Interviewer: The target is a Roadblock/LC7 domain-containing protein from Bacteroidota: MKITAFRLGNIVSLAYDPERYGVIISMDLSGQIHLSNKETPDDIRDTIGIEVTEKLLSKFGCETAIYINGTEIIISFSGKRVTVTIDGVSYQISFLHQLQNIFYVNTGQELIDLDRLIYLIHK

The starting nanobody, numbered sequentially along its chain, is: QVQLQESGGGSVQAGGSLTLSCAASGYTDSFGIMGWFRQAPGKENEGVAAIWLFNGRTTYADSVKGRFTISRDNAKDTVYLRMNSLKPEDTAIYYCASLDLYYGRGSRKFYWGQGTQVTVSS

The two are predicted to dock like this:
């Protein structure tokens, strides 16, 4: 899985309404998706990534220092720069789906509790 | 530095049409996406339509699909929202907005116009 590719479970927004987040809950081979906050389908090409900020991670209850399955993951902020460090190897990222994908690839687990997030978005 | 100027708002009867325009000036070569938002009385802002400036791809809110068309001029400094089959529910202040191109690591900045009133009477 490419770190920059969208997948099921990624948190994204639509370009026409970039401040409203949704979780990708279905995706077909044509690029049709469903987001957790809408009943109607969308096109994956109309999605945009969400900028990672310290405030955003705090809102989602995401810790910035995580040890799991013998792997250490540190998320660091310096100005607008976001760095993910995995066992001493650093990656620069911009978007939440990239962070989700790096974490999943290295741990086999989701960084963010998607069931809880879907509940909070629909609330 | 960057300015967005809306025009074309007004009053029409239900079923009518209006075309909104948004002219961008200043340092605009970083714009990646332009679009329209609206705010009805007592409601939150909602996104209406967007266009990617590099390739002209468009996308729309469900509430306006098939009735509204976003487009742009050849110079990529003016976008239009053609609104057909207008309903009283479309009554709102319409804002032009732009989203800058990503600053390396995906930083973004929104620019907003001052808004133009659209009123649709039944």
């Amino acid at each position: 899985m490419k770190i920059t590719a969208f997948r099921l479970g990624n948190i994204v927004s639509l370009a026409y309404d970039p401040e409203r987040y949704g979780v990708i809950i279905s995706m077909d081979l044509s690029g049709q998706i469903h987001l957790s906050n809408k009943e109607t389908p969308d096109d994956i090409r109309d999605t945009i990534g969400i900028e990672v900020t310290e405030k955003l991670l705090s809102k989602f209850g995401c810790e910035t220092a995580i040890y799991i399955n013998g792997t250490e993951i540190i998320i660091s902020f310096s100005g607008k720069r976001v760095t993910v460090t995995i066992d001493g190897v650093s990656y620069q990222i911009s978007f939440l789906h990239q962070l989700q994908n790096i974490f999943y690839v290295n741990t086999g687990q989701e960084l963010i509790d998607l069931d809880r997030l879907i509940y909070l978005i629909h609330k | 530095q960057v300015q967005l100027q809306e025009s074309g708002g007004g009053s029409v009867q239900a079923g009518g049409s209006l075309t909104l325009s948004c002219a961008a000036s200043g340092y605009t070569d970083s714009f990646g996406i332009m679009g329209w938002f609206r705010q009805a009385p007592g409601k939150e802002n909602e996104g209406v339509a967007a266009i990617w400036l590099f390739n002209g791809r468009t996308t729309y809110a469900d509430s306006v699909k098939g009735r509204f068309t976003i487009s742009r001029d050849n110079a990529k400094d003016t976008v239009y929202l053609r609104m057909n089959s207008l309903k009283p529910e479309d009554t709102a202040i319409y804002y032009c907005a732009s989203l800058d191109l990503y600053y390396g690591r995906g930083s973004r900045k929104f620019y907003w116009g001052q808004g133009t009133q659209v009123t649709v009477s039944s």

Designer: All the structures and binding effects here are computed predictions, not measurements.

Interviewer: What do G104R and R108S, both in the binder's CDR3, do?

Designer: Computed binding stays about level, so the starting design remains the baseline. Gly104 grazes the target's Ser94, while Arg104 finds no lasting partner. Arg108's hydrogen bond to the target's Gly49 backbone gives way to one from Ser108's backbone to target Glu51. Framework residues Glu44 and Asn45 also lose their links to target Arg20.

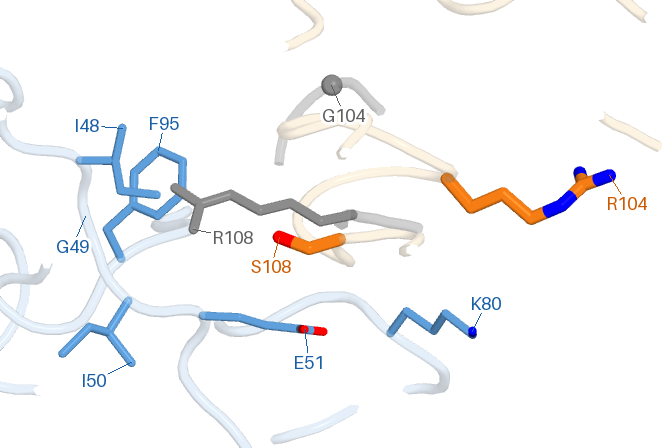
G104R and R108S near target Gly49, Glu51 and Phe95, with old side chains gray, new ones orange and target residues blue. Only one of the repeated predictions is pictured each time, with dashes for its possible hydrogen bonds; the discussion ignores those that don't recur across predictions.

Interviewer: What about I33G in CDR1 with G104D?

Designer: That is a large predicted loss. The binder's Ile33 only brushes target Ala15 and Ile48, and Gly104 is similarly peripheral, so contacts hardly explain why the variant cannot be placed reliably. Adding one glycine and removing another may alter the loops' shapes.

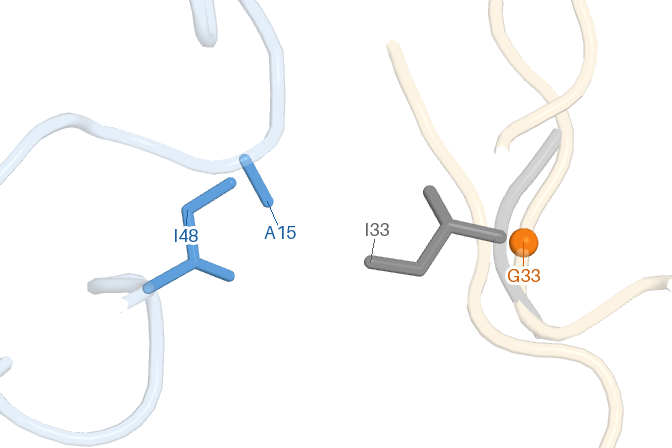
I33G beside target Ala15 and Ile48.

Interviewer: And A50T with T59P, in CDR2?

Designer: Computed binding goes down sharply, leaving no dependable pose. In the baseline, Ala50 rests against target Ala15 and Tyr16, while Thr59 touches that tyrosine and hydrogen-bonds to target Asp46. Proline lacks the hydroxyl, and a branched residue at 50 may crowd its neighbours. Either could be responsible.

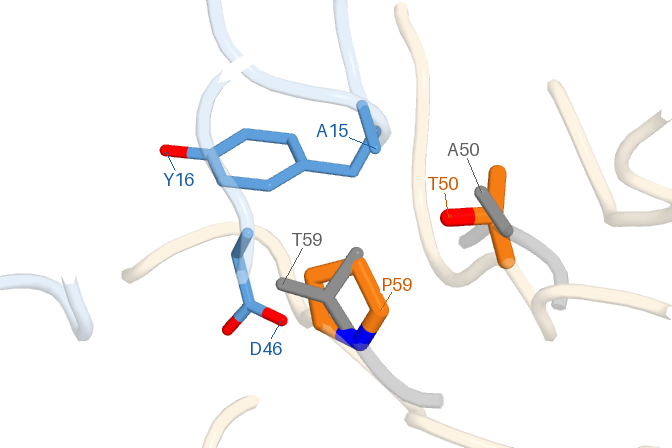
A50T and T59P with target Ala15, Tyr16 and Asp46.

Interviewer: How does W52H in CDR2 fare with R105S in CDR3?

Designer: The pair is predicted to diminish binding greatly. Trp52 lies against target Ala15 and Asp46, and Arg105 meets target Arg81 while its backbone bonds to target Ser94. The new contacts are uncertain, but the smaller, more polar histidine may cover tryptophan's patch poorly.

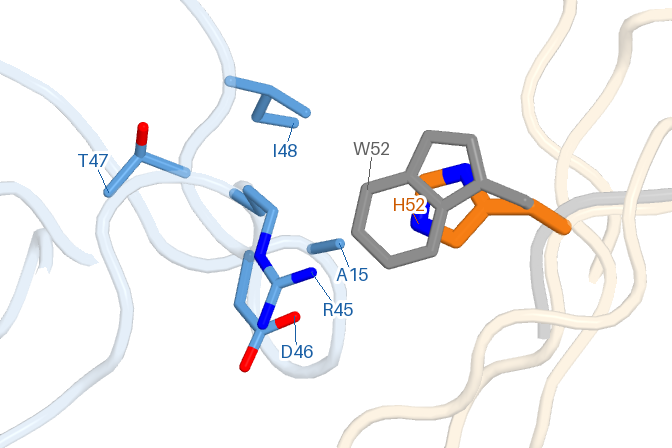
W52H near target Ala15, Asp46 and Ile48.

Interviewer: What happens with A50V and, in CDR3, S107R?

Designer: A large predicted loss, with no trustworthy complex. Valine adds bulk where Ala50 already meets target Ala15 and Tyr16. Ser107 skims target Glu51 and Lys80, so arginine there could encounter either charge. Crowding at 50 is plausible, as with threonine, but is not isolated.

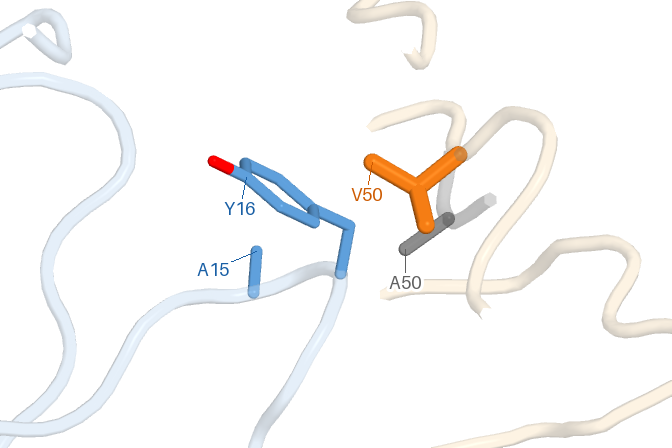
A50V beside target Ala15 and Tyr16.

Interviewer: Suppose the changes are R57K in CDR2 and S107G?

Designer: Computed binding falls steeply, and the pose becomes uncertain. The binder's Arg57 forms salt bridges with target Asp43 and Asp46 while lying against target Arg45. Lysine keeps the charge but lacks the broad, flat guanidinium group that may be needed to span those acids. Glycine could also loosen CDR3.

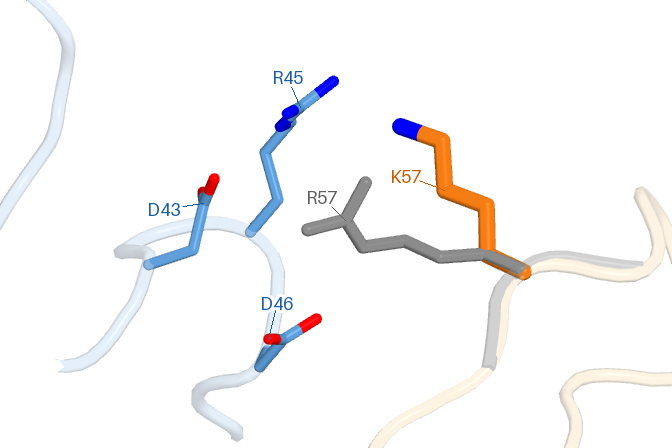
R57K with target Asp43, Arg45 and Asp46.

Interviewer: And R57P with Y102Q in CDR3?

Designer: This too is a large predicted loss, without a reliable pose. Proline cannot form Arg57's salt bridges, and it constrains the backbone. The binder's Tyr102 has no persistent target contact, which makes position 57 the likelier cause.

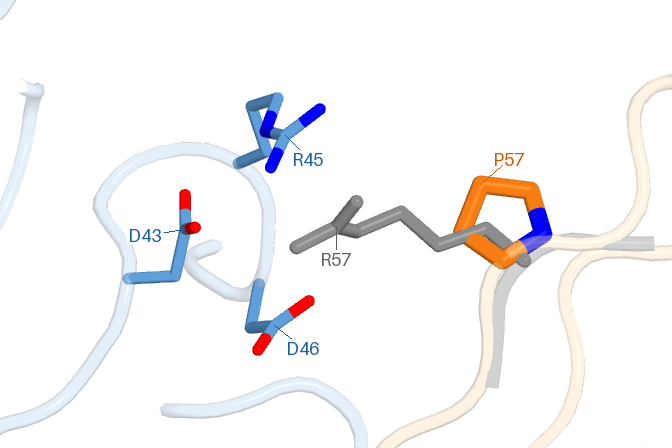
R57P near target Asp43, Arg45 and Asp46.

Interviewer: What comes of W52M with F110Y in CDR3?

Designer: Computed binding goes far down, and no clear arrangement emerges. Methionine puts a flexible chain where Trp52's flat ring covers target Ala15 and Asp46. Tyrosine adds a hydroxyl where Phe110 meets target Pro18 and Glu19. Losing the ring is the bigger chemical change, though either may contribute.

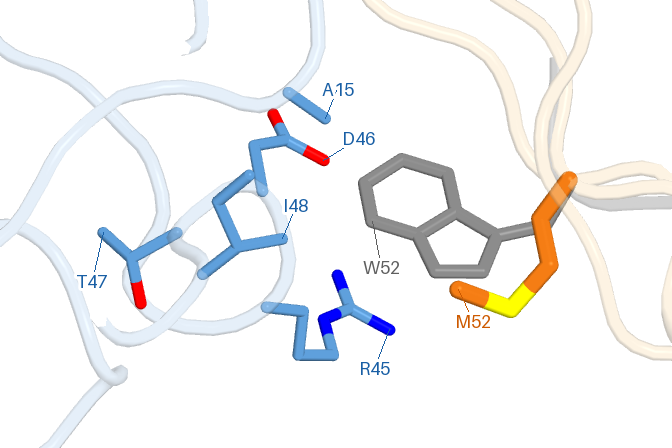
W52M among target Ala15, Asp46 and Ile48.

Interviewer: How about R108Y and F110S?

Designer: Predicted binding is essentially unchanged. Tyr108 keeps the hydrogen bond to the target's Gly49 backbone and lies against that glycine and target Glu51 and Phe95. Ser110 gives up phenylalanine's contacts with target Pro18 and Glu19, and the binder's Arg105 no longer sits near the like charge of target Arg81. These effects may cancel, and the baseline stays.

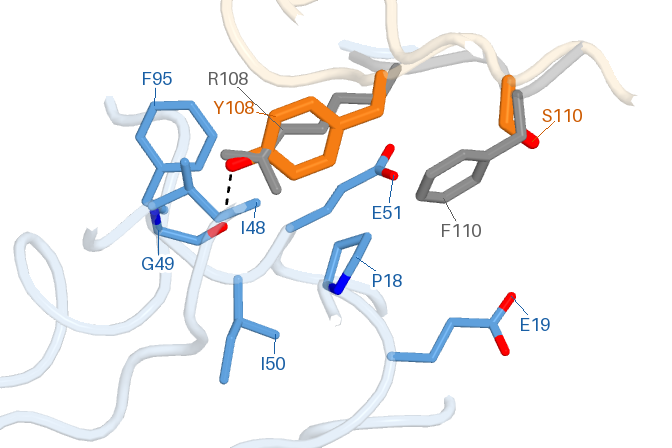
R108Y and F110S with target Pro18, Glu19, Gly49, Glu51 and Phe95.

Interviewer: What do R57Y and R105Y do together?

Designer: They are predicted to diminish binding severely, with no settled pose. Both binder arginines sit near positive target residues, but Arg57 also pairs with the target's aspartates. Losing those salt bridges may outweigh any repulsion that neutral tyrosines relieve.

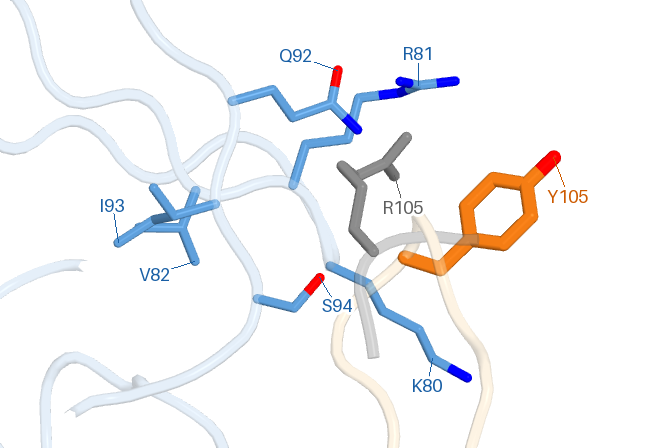
R105Y near target Lys80, Arg81 and Ser94.

Interviewer: And T59H with R108K?

Designer: The predicted loss is large, and the new contacts cannot be trusted. Histidine may be too bulky for Thr59's place against target Tyr16 and Asp46. Lysine might miss the bond to target Gly49, but variants with serine or tyrosine at 108 hold level, so I suspect 59 more.

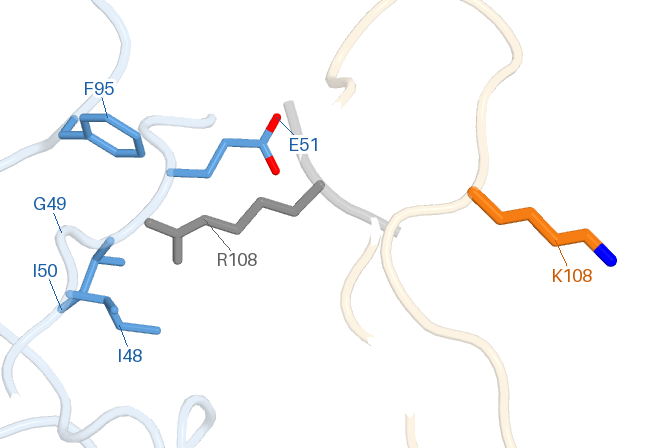
R108K beside target Gly49, Glu51 and Phe95.

Interviewer: What if R57Y is paired with G106R in CDR3?

Designer: Computed binding again drops a long way, leaving the placement unresolved. Tyrosine removes the charge facing target Asp43 and Asp46. Arginine could also disturb the turn where Gly106's backbone hydrogen-bonds to target Ser94.

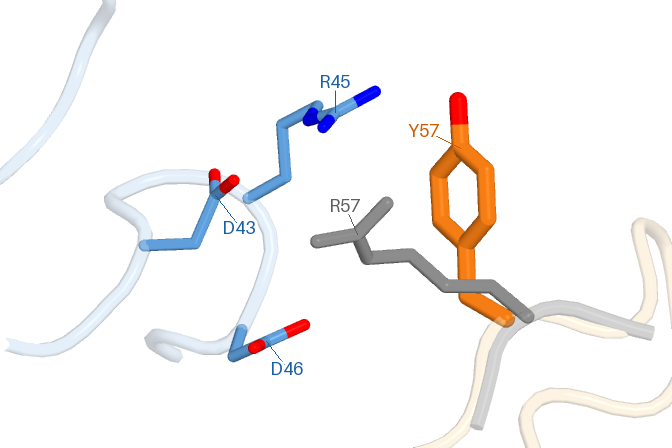
R57Y with target Asp43, Arg45 and Asp46.

Interviewer: How do G106L and F110Y compare with the baseline?

Designer: They leave computed binding about the same and are not kept. Leu106 trades glycine's bond to target Ser94 for contact with target Arg81, whose charge is no longer close to the binder's Arg105. Tyr110 retains target Pro18 but not Glu19. Since F110Y is tolerated here, W52M looks the likelier cause of the earlier predicted loss.

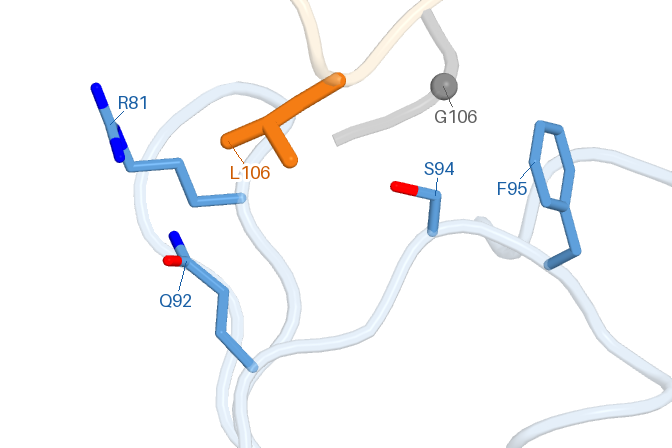
G106L near target Arg81 and Ser94.

Interviewer: What about A50G with R108K?

Designer: Computed binding goes down heavily, with no convincing pose. Glycine removes the methyl group that touches target Ala15 and Tyr16. Alongside the threonine and valine variants, this suggests an alanine-sized space. However, both variants containing R108K fare badly, so lysine may share the blame.

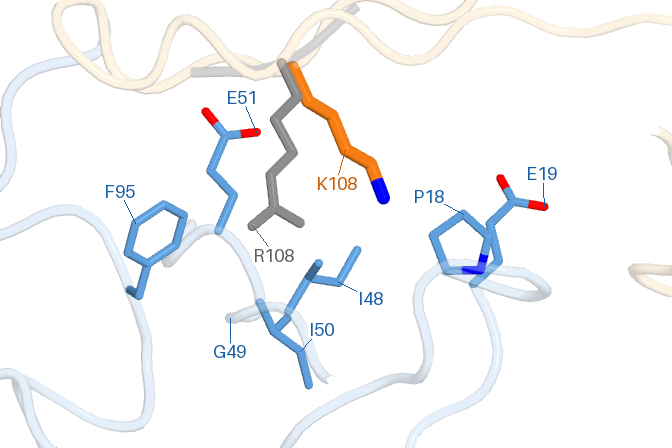
R108K with target Pro18, Gly49 and Glu51.

Interviewer: And R105S with F110R?

Designer: Another large predicted loss, and the complex is poorly defined. Serine removes most of the side chain lying against target Arg81. Arginine at 110 could in principle pair with target Glu19, but it may be a poor substitute for a nonpolar ring against target Pro18.

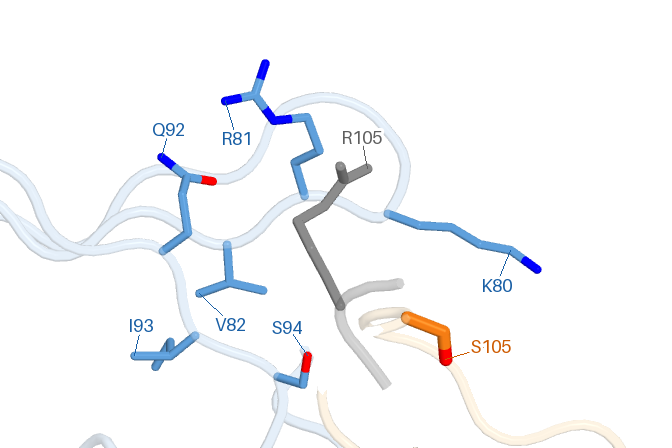
R105S beside target Lys80, Arg81 and Ser94.

Interviewer: What happens with R105T and F110I?

Designer: This is a predicted gain, and the variant becomes the baseline. Thr105 rests against target Lys80, giving up both the backbone bond to target Ser94 and the like-charge encounter with target Arg81. Ile110 keeps contact with target Glu19, though not Pro18. Elsewhere, the binder's Tyr103 now meets target Phe95, and Arg108's backbone bonds to target Glu51.

Relieving repulsion may help, but serine and tyrosine also remove that charge, in variants with large predicted losses. Threonine's branched shape or the accompanying changes could make the difference.

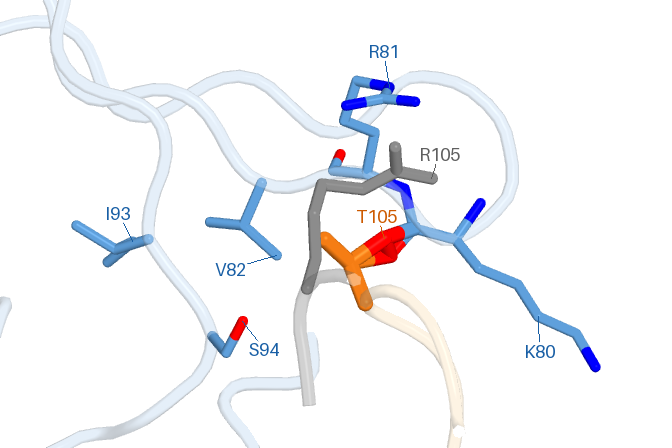
R105T near target Lys80, Arg81 and Ser94.

Interviewer: On that baseline, what do W52F and Y102D do?

Designer: They are predicted to boost binding, and both are carried forward. Phe52 covers target Ala15 and Asp46 as tryptophan does, suggesting that a hydrophobic aromatic ring suits this patch better than histidine or methionine. Asp102, like the tyrosine before it, has no stable target partner, and Arg108's backbone bond to target Glu51 disappears. The contacts therefore do not explain the gain or show which change produces it.

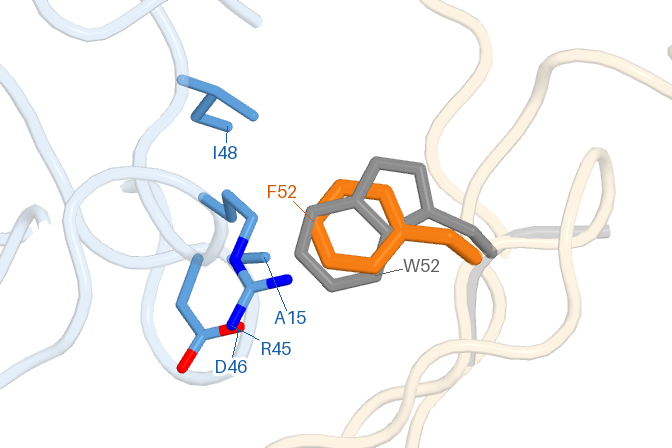
W52F among target Ala15, Asp46 and Ile48.

Interviewer: And Y103S with I110V, both in CDR3?

Designer: Computed binding goes down, so the baseline stands. Tyr103 lies against target Phe95 and bonds through its backbone to target Ser94, whereas Ser103 touches target Lys2 instead. The shorter Val110 loses hold of target Glu19.

The binder's Leu101 also leaves target Ile48, and Arg108 exchanges its bond to the target's Pro18 backbone for packing and a backbone bond with target Glu51. Trimming both side chains seems to cost packing across the loop.

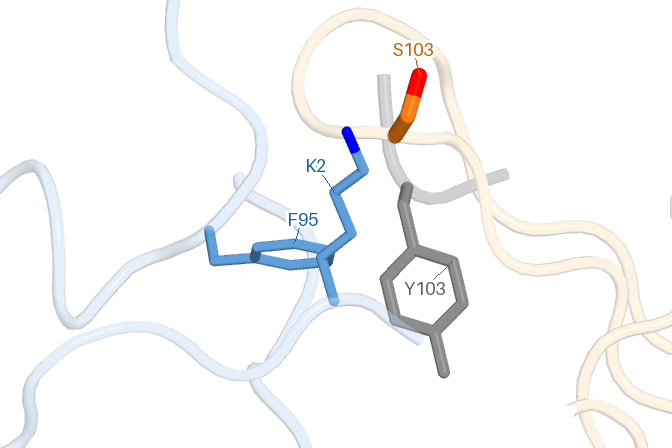
Y103S with target Lys2 and Phe95.

Interviewer: Which design is best overall?

Designer: The one carrying W52F, Y102D, R105T and F110I, a large predicted gain over the start with a confidently modelled interface. Its sequence is: QVQLQESGGGSVQAGGSLTLSCAASGYTDSFGIMGWFRQAPGKENEGVAAIFLFNGRTTYADSVKGRFTISRDNAKDTVYLRMNSLKPEDTAIYYCASLDLDYGTGSRKIYWGQGTQVTVSS

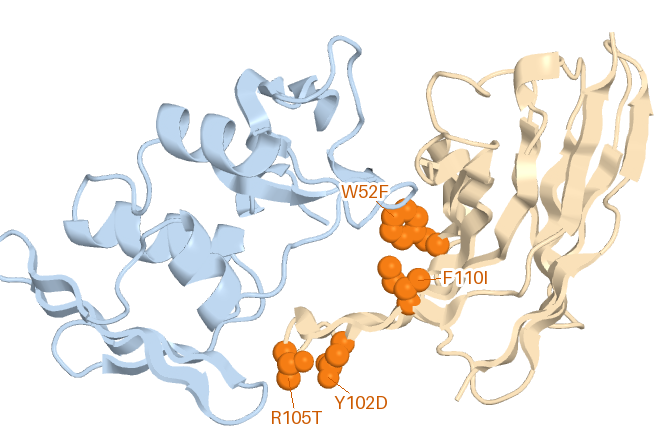
The whole final complex, with the target pale blue, the binder pale orange and side chains that differ from the start as orange spheres.

Interviewer: So what does this target want from a binder?

Designer: The predictions favor a closely fitted CDR2. That means alanine at 50 against target Ala15 and Tyr16, a hydrophobic aromatic ring at 52, arginine at 57 bridging target Asp43 and Asp46, and threonine at 59 hydrogen-bonding to that same Asp46. The framework adds support that no variant probes: Phe37 on target Pro18, Ala61 on target Tyr16, and Asp62 bonding with target Lys38 and Thr40.

In CDR3 they favor hydrophobic packing, with Leu99 on target Pro18, Leu101 on target Ile48 and Tyr103 on target Phe95. Neutral threonine at 105, beside the target's basic Lys80, does well together with isoleucine at 110. Arg108 bonds to the target's backbone at Pro18 and Gly49, though binder positions 104, 106, 108 and 110 all accept some substitutions.

They disfavor resizing Ala50, replacing Arg57 or Thr59, putting histidine or methionine at 52, and shrinking 103 and 110 together. Because every variant carries a pair of changes, each single-position preference remains an inference.